Researcher: The target is the rRNA maturation RNase YbeY from Chlamydiifrater.

Target sequence: MKVFVSNRQKSVPISSQSVKRVVGFVIENLSVSTDFLYVHFVGERALAKLHSQLFNDPSLTDTITVPIDAPGEPCSPHVLGEIFIDPKAAQRYLSKKAKEITHEALYEEITRYLVHSILHLVGYDDIDPKDRKRMKTKENFYLSMLKEADLIIKA

Starting minibinder: NNKNMTAGEIIKEMRKLFLEIRKELDEVDDPLLEFITAVQQKEGMQQAREYLKKGGDKEELIKLLEKAKELKNKVKRKKAAQ

Predicted starting complex, target first:
């Protein structure tokens, strides 16, 4: 599997190599076979444009996922999908909860956004309350394993 | 010559085109164009899978291939304008 990372924003430093390690760990643990996965870090205005232009949806979002080939689909090359993340959304979220945001809390939340997006690509959903709880449980499981392995996204 | 291709050949060519487009996009600073490419690939592959399962009009597959060629040209023009 090859993970492609692009960083189109400058507000939050992102190590592309740390992102690739997180994706590799989570995909291997999920036992998903794929050839390519794409992760894009974009700015707040760019993500809002993407969301409004294609979905015609006034809702704010911190991530967009575009599934391409389903897990287990017999194709070559297999492209699992693309993920678009506004890492500054993590700052906005944490700022609502606390006066001070630690470096660790910020990058942990960005990692959670990535895990959440990967879970969407492999078929997890968060539309109804039962699915949202199941998604949250999986996010927490992977975030805990990543923290223990020192695989949190880094600057 | 798209009319002489089998459905399988058209689908394979579409996948090849999207890989080529993504390589070009690595040199283009345009998140919207990245996103449009991803959505077009998602929708195109979904229609291709439906054709393989249920059959249908091969002209629809040819239209998808032509749309991918147009997208490649758009990405090349955007790259050249930088």
């Amino acid at each position: 599997m090859k993970v492609f990372v692009s960083n189109r924003q400058k507000s939050v430093p992102i190590s592309s190599q740390s992102v690739k390690r997180v994706v590799g760990f989570v995909i291997e643990n999920l036992s998903v076979s794929t050839d390519f996965l794409y992760v894009h870090f974009v700015g707040e205005r760019a993500l809002a444009k993407l969301h409004s232009q294609l979905f015609n949806d006034p809702s704010l979002t911190d991530t967009i996922t575009v599934p391409i080939d389903a897990p287990g689909e017999p194709c070559s090359p297999h492209v699992l999908g693309e993920i678009f993340i506004d890492p500054k959304a993590a700052q906005r979220y944490l700022s609502k909860k606390a006066k001070e945001i630690t470096h660790e809390a910020l990058y942990e939340e960005i990692t959670r956004y990535l895990v959440h997006s990967i879970l969407h690509l492999v078929g997890y959903d968060d539309i109804d309350p039962k699915d949202r709880k199941r998604m949250k449980t999986k996010e927490n499981f992977y975030l805990s394993m990543l923290k223990e392995a020192d695989l949190i996204i880094k600057a | 010559n798209n009319k002489n291709m089998t459905a399988g050949e058209i689908i394979k060519e579409m996948r090849k085109l999207f890989l080529e487009i993504r390589k070009e996009l690595d040199e283009v600073d345009d998140p919207l164009l990245e996103f449009i490419t991803a959505v077009q690939q998602k929708e195109g592959m979904q229609q291709a899978r439906e054709y393989l399962k249920k059959g249908g009009d091969k002209e629809e597959l040819i239209k998808l291939l032509e749309k991918a060629k147009e997208l490649k040209n758009k990405v090349k023009r955007k790259k050249a304008a930088q």

Modeller: All structures and binding changes here are computed predictions, not laboratory measurements.

Researcher: How do the binder mutations R15K and L19T together change binding?

Modeller: They are predicted to erode it severely, so the starting design remains the current lead. In its first helix, Arg15 forms a salt bridge with target Asp69, rests against Cys75 and hydrogen-bonds to the backbone of Pro77. Binder Leu19 lies against target Phe36 and Pro77. The mutant cannot be placed reliably on the target. Lysine's more limited hydrogen bonding or threonine's smaller, more polar side chain could be responsible.

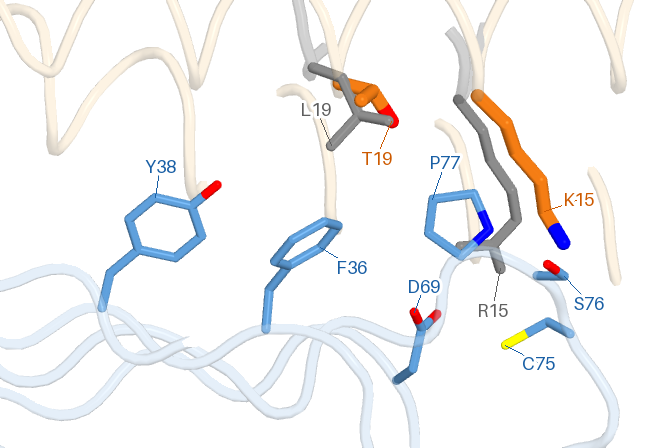
R15K and L19T near target Phe36, Asp69, Cys75 and Pro77, with old side chains gray, new ones orange and target residues blue. Dashes in these pictures mark polar contacts in a single prediction; the text follows the consensus of the predictions, so the two can differ.

Researcher: Is binding lower or higher after Q41H and R49K in helix 2?

Modeller: Higher, by prediction, and this mutant becomes the current lead. Binder His41 keeps glutamine's contact with target Ile68 and adds Val79. Binder Lys49 retains the salt bridge to target Glu73, giving up arginine's links to Asp69 and the Ile68 backbone. Binder Leu25 also gains a backbone hydrogen bond to target Arg8. The histidine ring may cover its hydrophobic patch better, but neither mutation can be credited alone.

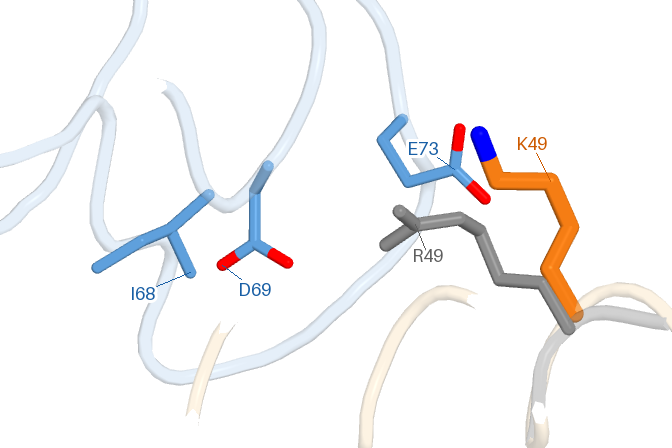
R49K beside target Ile68, Asp69 and Glu73.

Researcher: Would you expect R22H to help the binder engage the target?

Modeller: No, it should greatly hinder engagement. Binder Arg22, in helix 1, leans on target Tyr38 and forms a salt bridge with Glu82. With histidine, no dependable complex emerges. Being shorter and mostly uncharged, it probably cannot maintain that pairing.

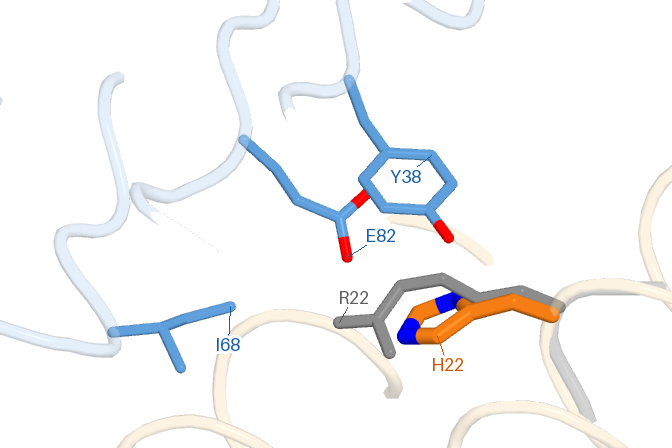
R22H overlaid on the earlier design's pose, near target Tyr38, Ile68 and Glu82.

Researcher: Can you tell me whether K23E damages the interface?

Modeller: Yes, predicted binding suffers badly. Neither side chain at this helix 1 position holds a lasting target contact, yet binder Glu34 stops packing against target His40, and binder Phe35 loses target Val66. Reversing the charge may disturb the binder's helices or its attraction to acidic target residues, though direct contacts do not explain the effect.

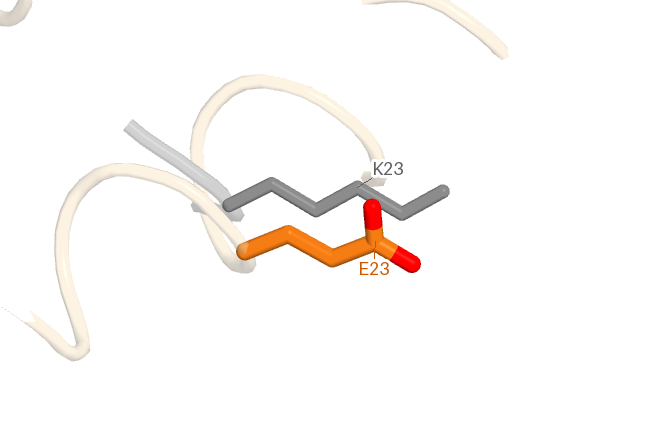
K23E, with no target residue close enough to draw.

Researcher: Is the L19V mutant predicted to be the better binder?

Modeller: No, it is predicted to be worse. Binder Val19 still meets target Phe36 and Pro77, as leucine does, so lost partners are not the explanation. The shorter, beta-branched valine may fit less snugly or support helix 1 less well.

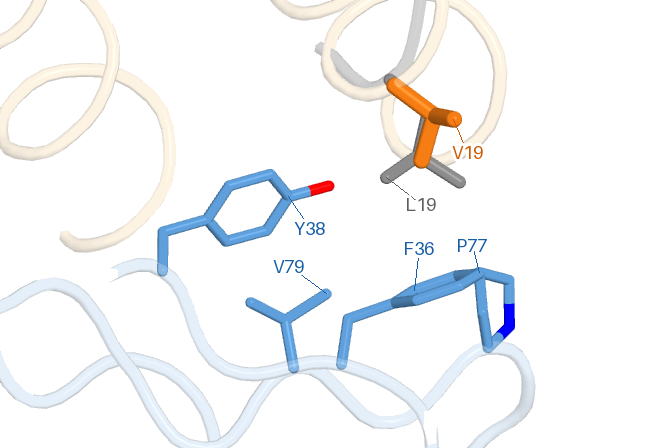
L19V among target Phe36, Tyr38, Pro77 and Val79.

Researcher: Briefly, what does P31I do to binding?

Modeller: It sharply erodes predicted binding. Binder Pro31, near the start of helix 2, nestles against target Arg8, Val42 and Ala46, while the mutant has no convincing docked arrangement. Proline suits the first turn of a helix, and bulkier isoleucine may alter that turn or crowd the target.

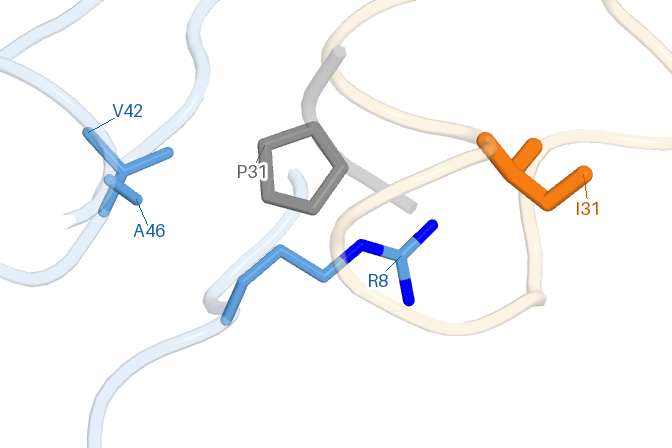
P31I superimposed on the earlier pose, beside target Arg8, Val42 and Ala46.

Researcher: Is binding lower or higher with K23E and L25I together?

Modeller: Much lower in the prediction, and the binder's placement becomes uncertain. In the current lead, Leu25 of helix 1 hydrogen-bonds through its backbone to target Arg8, and a beta-branched replacement might distort that geometry. However, K23E alone is already very unfavorable, so the effect of L25I is unresolved.

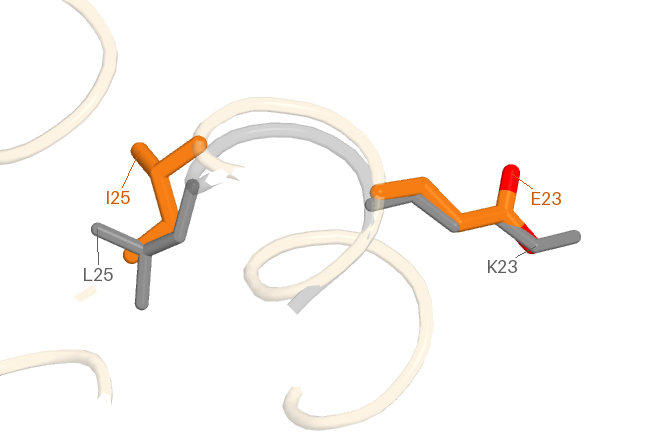
K23E and L25I laid onto the earlier pose, with no target residue near enough to show.

Researcher: Would you expect M45I to help engagement?

Modeller: No, modelled engagement seems unaffected, and the current lead keeps methionine. Either residue at this helix 2 position only grazes target Ile68 and Asp69. Exchanging hydrophobic side chains probably matters little with so slight a contact.

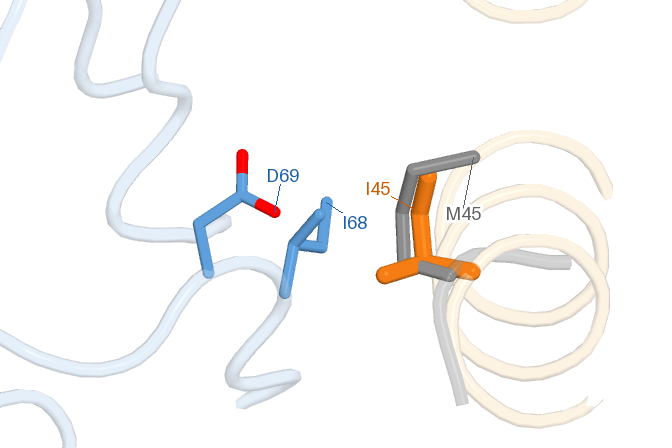
M45I next to target Ile68 and Asp69.

Researcher: Does F35T damage the interface?

Modeller: Yes, binding is expected to suffer greatly. Binder Phe35 reaches from helix 2 into a hydrophobic patch formed by target Leu50, Leu54, Val66 and Phe84. The mutant finds no well-defined position on the target, probably because small, polar threonine cannot fill the space the aromatic ring occupies.

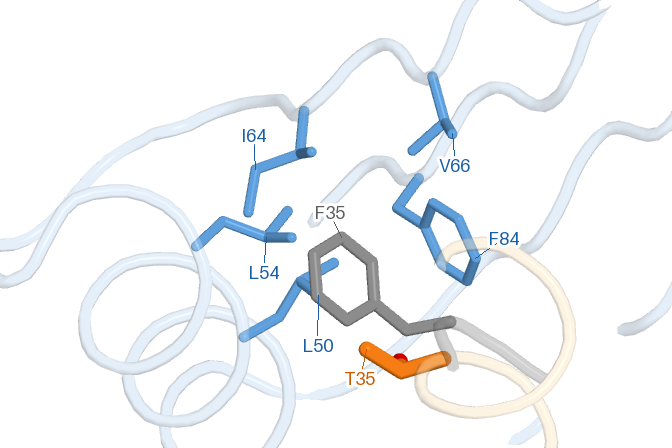
F35T facing target Leu50, Leu54, Ile64, Val66 and Phe84.

Researcher: Is the R22E mutant predicted to bind better than the current lead?

Modeller: No, far worse, with no trustworthy bound arrangement. The mutation replaces the binder's positive partner for target Glu82 with a negative charge that would likely repel it. Together with R22H, this suggests that the site beside target Tyr38 needs a long, positively charged side chain.

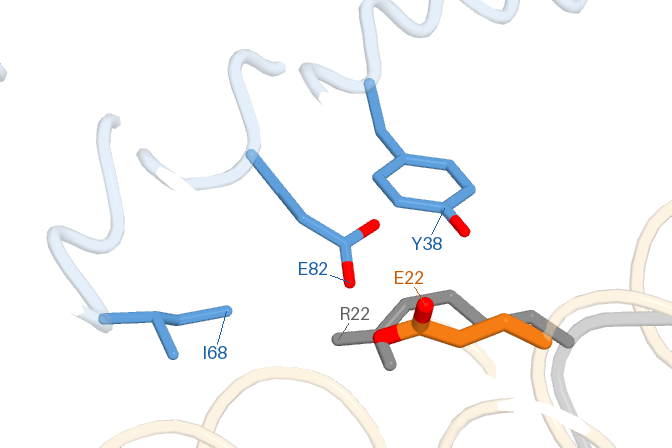
R22E overlaid on the earlier pose, near target Tyr38, Ile68 and Glu82.

Researcher: How does V39I change binding?

Modeller: It erodes computed binding. Binder Val39, in helix 2, only brushes target Val66. Isoleucine makes fuller contact there, but binder Glu34 loses its hydrogen bond to target His40. The extra bulk may nudge the helix, improving one contact at another's expense.

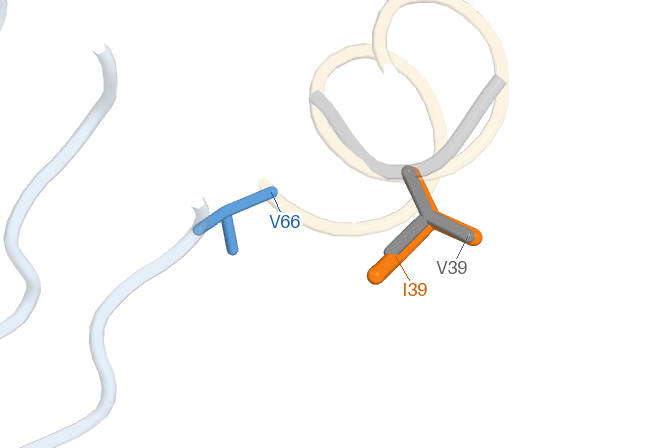
V39I beside target Val66.

Researcher: Is binding lower or higher after D26E?

Modeller: Neither; it is predicted to be essentially the same, so the current lead keeps Asp26. This helix 1 residue skims target Arg8, whereas glutamate skims target Phe4. The charge is preserved and either contact is marginal, which may explain the tolerance.

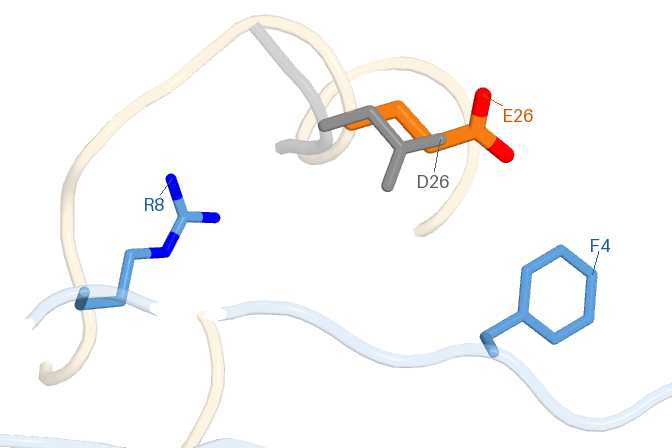
D26E near target Phe4 and Arg8.

Researcher: Would you expect E34L to help the binder engage the target?

Modeller: Yes, it is predicted to help, and this mutant becomes the current lead. Binder Glu34, in helix 2, forms a salt bridge with target Arg8, hydrogen-bonds to His40 and lies against His40 and Phe84. Leucine gives up the polar bonds and packs against those same residues. Elsewhere, binder Leu19 loses target Pro77, and binder Pro31 loses target Arg8. Burying a charge means stripping away water, so a nonpolar side chain may suit this site better despite those losses.

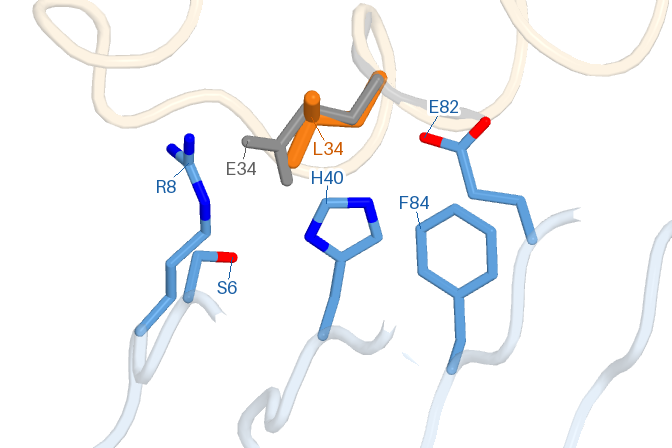
E34L among target Ser6, Arg8, His40, Glu82 and Phe84.

Researcher: Can you tell whether A38M with K49E damages the interface?

Modeller: Yes, predicted binding suffers heavily, and no reliable complex results. In the current lead's second helix, Ala38 sits against target Val66 and Glu82, while Lys49 forms its salt bridge with target Glu73. Methionine may be too large for alanine's space, and glutamate may repel target Glu73. Their effects cannot be separated here.

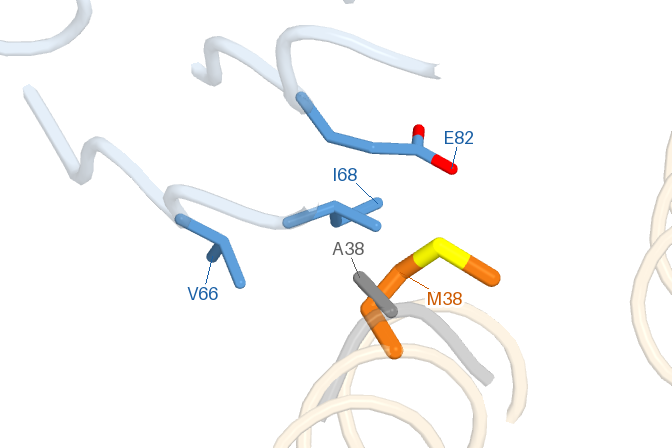
A38M beside target Val66, Ile68 and Glu82.

Researcher: With Leu34 now in the binder, is the P31I mutant predicted to be better?

Modeller: No, it is again predicted to be far worse, with no settled placement. Binder Pro31 now contacts only target Val42 and Ala46, so its value probably lies in its compact shape or backbone constraint more than in touching target Arg8.

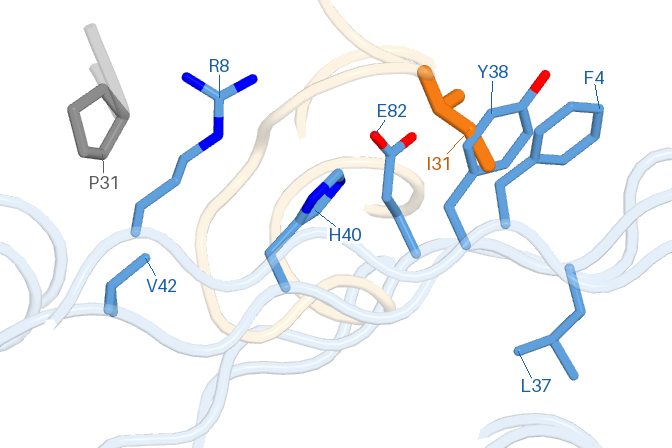
P31I laid onto the earlier pose, with target residues including Arg8, Tyr38, His40 and Val42.

Researcher: How does K23E change binding in this background?

Modeller: It again erodes predicted binding severely. Binder position 23 has no persistent target partner before or after, and binder Leu19 even regains target Pro77. The contacts do not account for the result. An indirect electrostatic effect would fit all the mutants carrying K23E, but remains an inference.

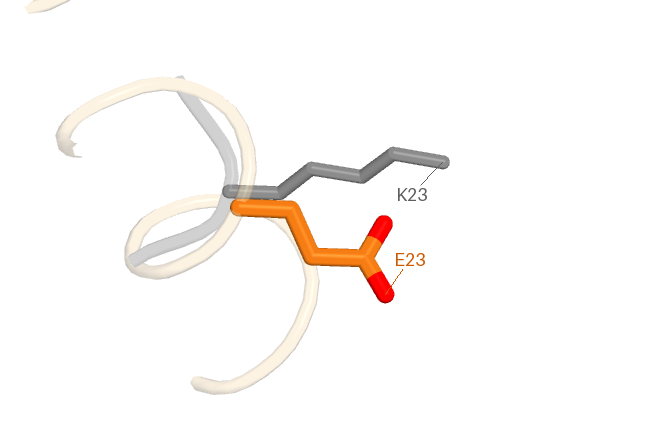
K23E, with no target residue within drawing range.

Researcher: Is binding lower or higher after D26L and E60L?

Modeller: Far lower, by prediction, and the mutant's docking is uncertain. Binder Asp26 has only a glancing contact with target Arg8, and binder Glu60, in helix 3, has no consistent target partner, so contacts explain little. Replacing charged, probably exposed residues with leucine may disturb the binder itself, but either mutation could be responsible.

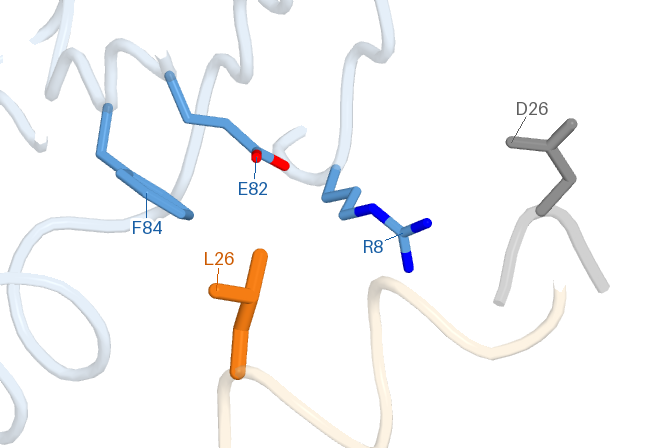
D26L superimposed on the earlier pose, with target Arg8, Glu82 and Phe84.

Researcher: Which design is best overall?

Modeller: The one carrying Q41H, R49K and E34L. It is predicted to bind far better than the starting design, and its interface is modelled with confidence.

Final sequence: NNKNMTAGEIIKEMRKLFLEIRKELDEVDDPLLLFITAVQHKEGMQQAKEYLKKGGDKEELIKLLEKAKELKNKVKRKKAAQ

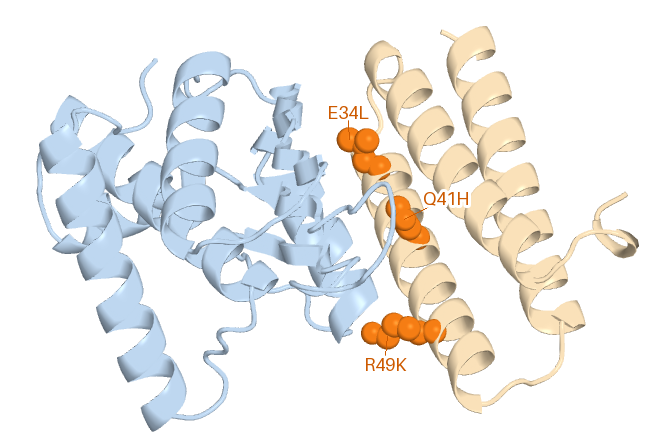
The final complex, with the target pale blue, the binder pale orange and side chains that differ from the start as orange spheres.

Researcher: What does this target want from a binder?

Modeller: The predictions favor a hydrophobic center on binder helix 2, with aromatic Phe35 against target Leu50, Leu54, Val66 and Phe84, and nonpolar Leu34 against target Arg8, His40 and Phe84. They also favor compact binder Pro31 beside target Val42 and Ala46. Farther along, binder His41 covers target Ile68 and Val79 while binder Lys49 pairs with target Glu73, a combination supported only as a pair.

On helix 1, they favor long, positive Arg22 opposite target Glu82, and leucine over valine at position 19 against target Phe36. Binder Arg15, facing target Asp69, and the small Ala38 on helix 2 seem worth keeping, although the evidence comes from double mutants.

The predictions argue against a small polar residue at binder position 35, isoleucine at 31 or 39, losing the positive charge at 22, or reversing it at 23, even though that residue has no lasting target contact. Conservative changes at peripheral binder positions 26 and 45 appear tolerated but bring no predicted gain.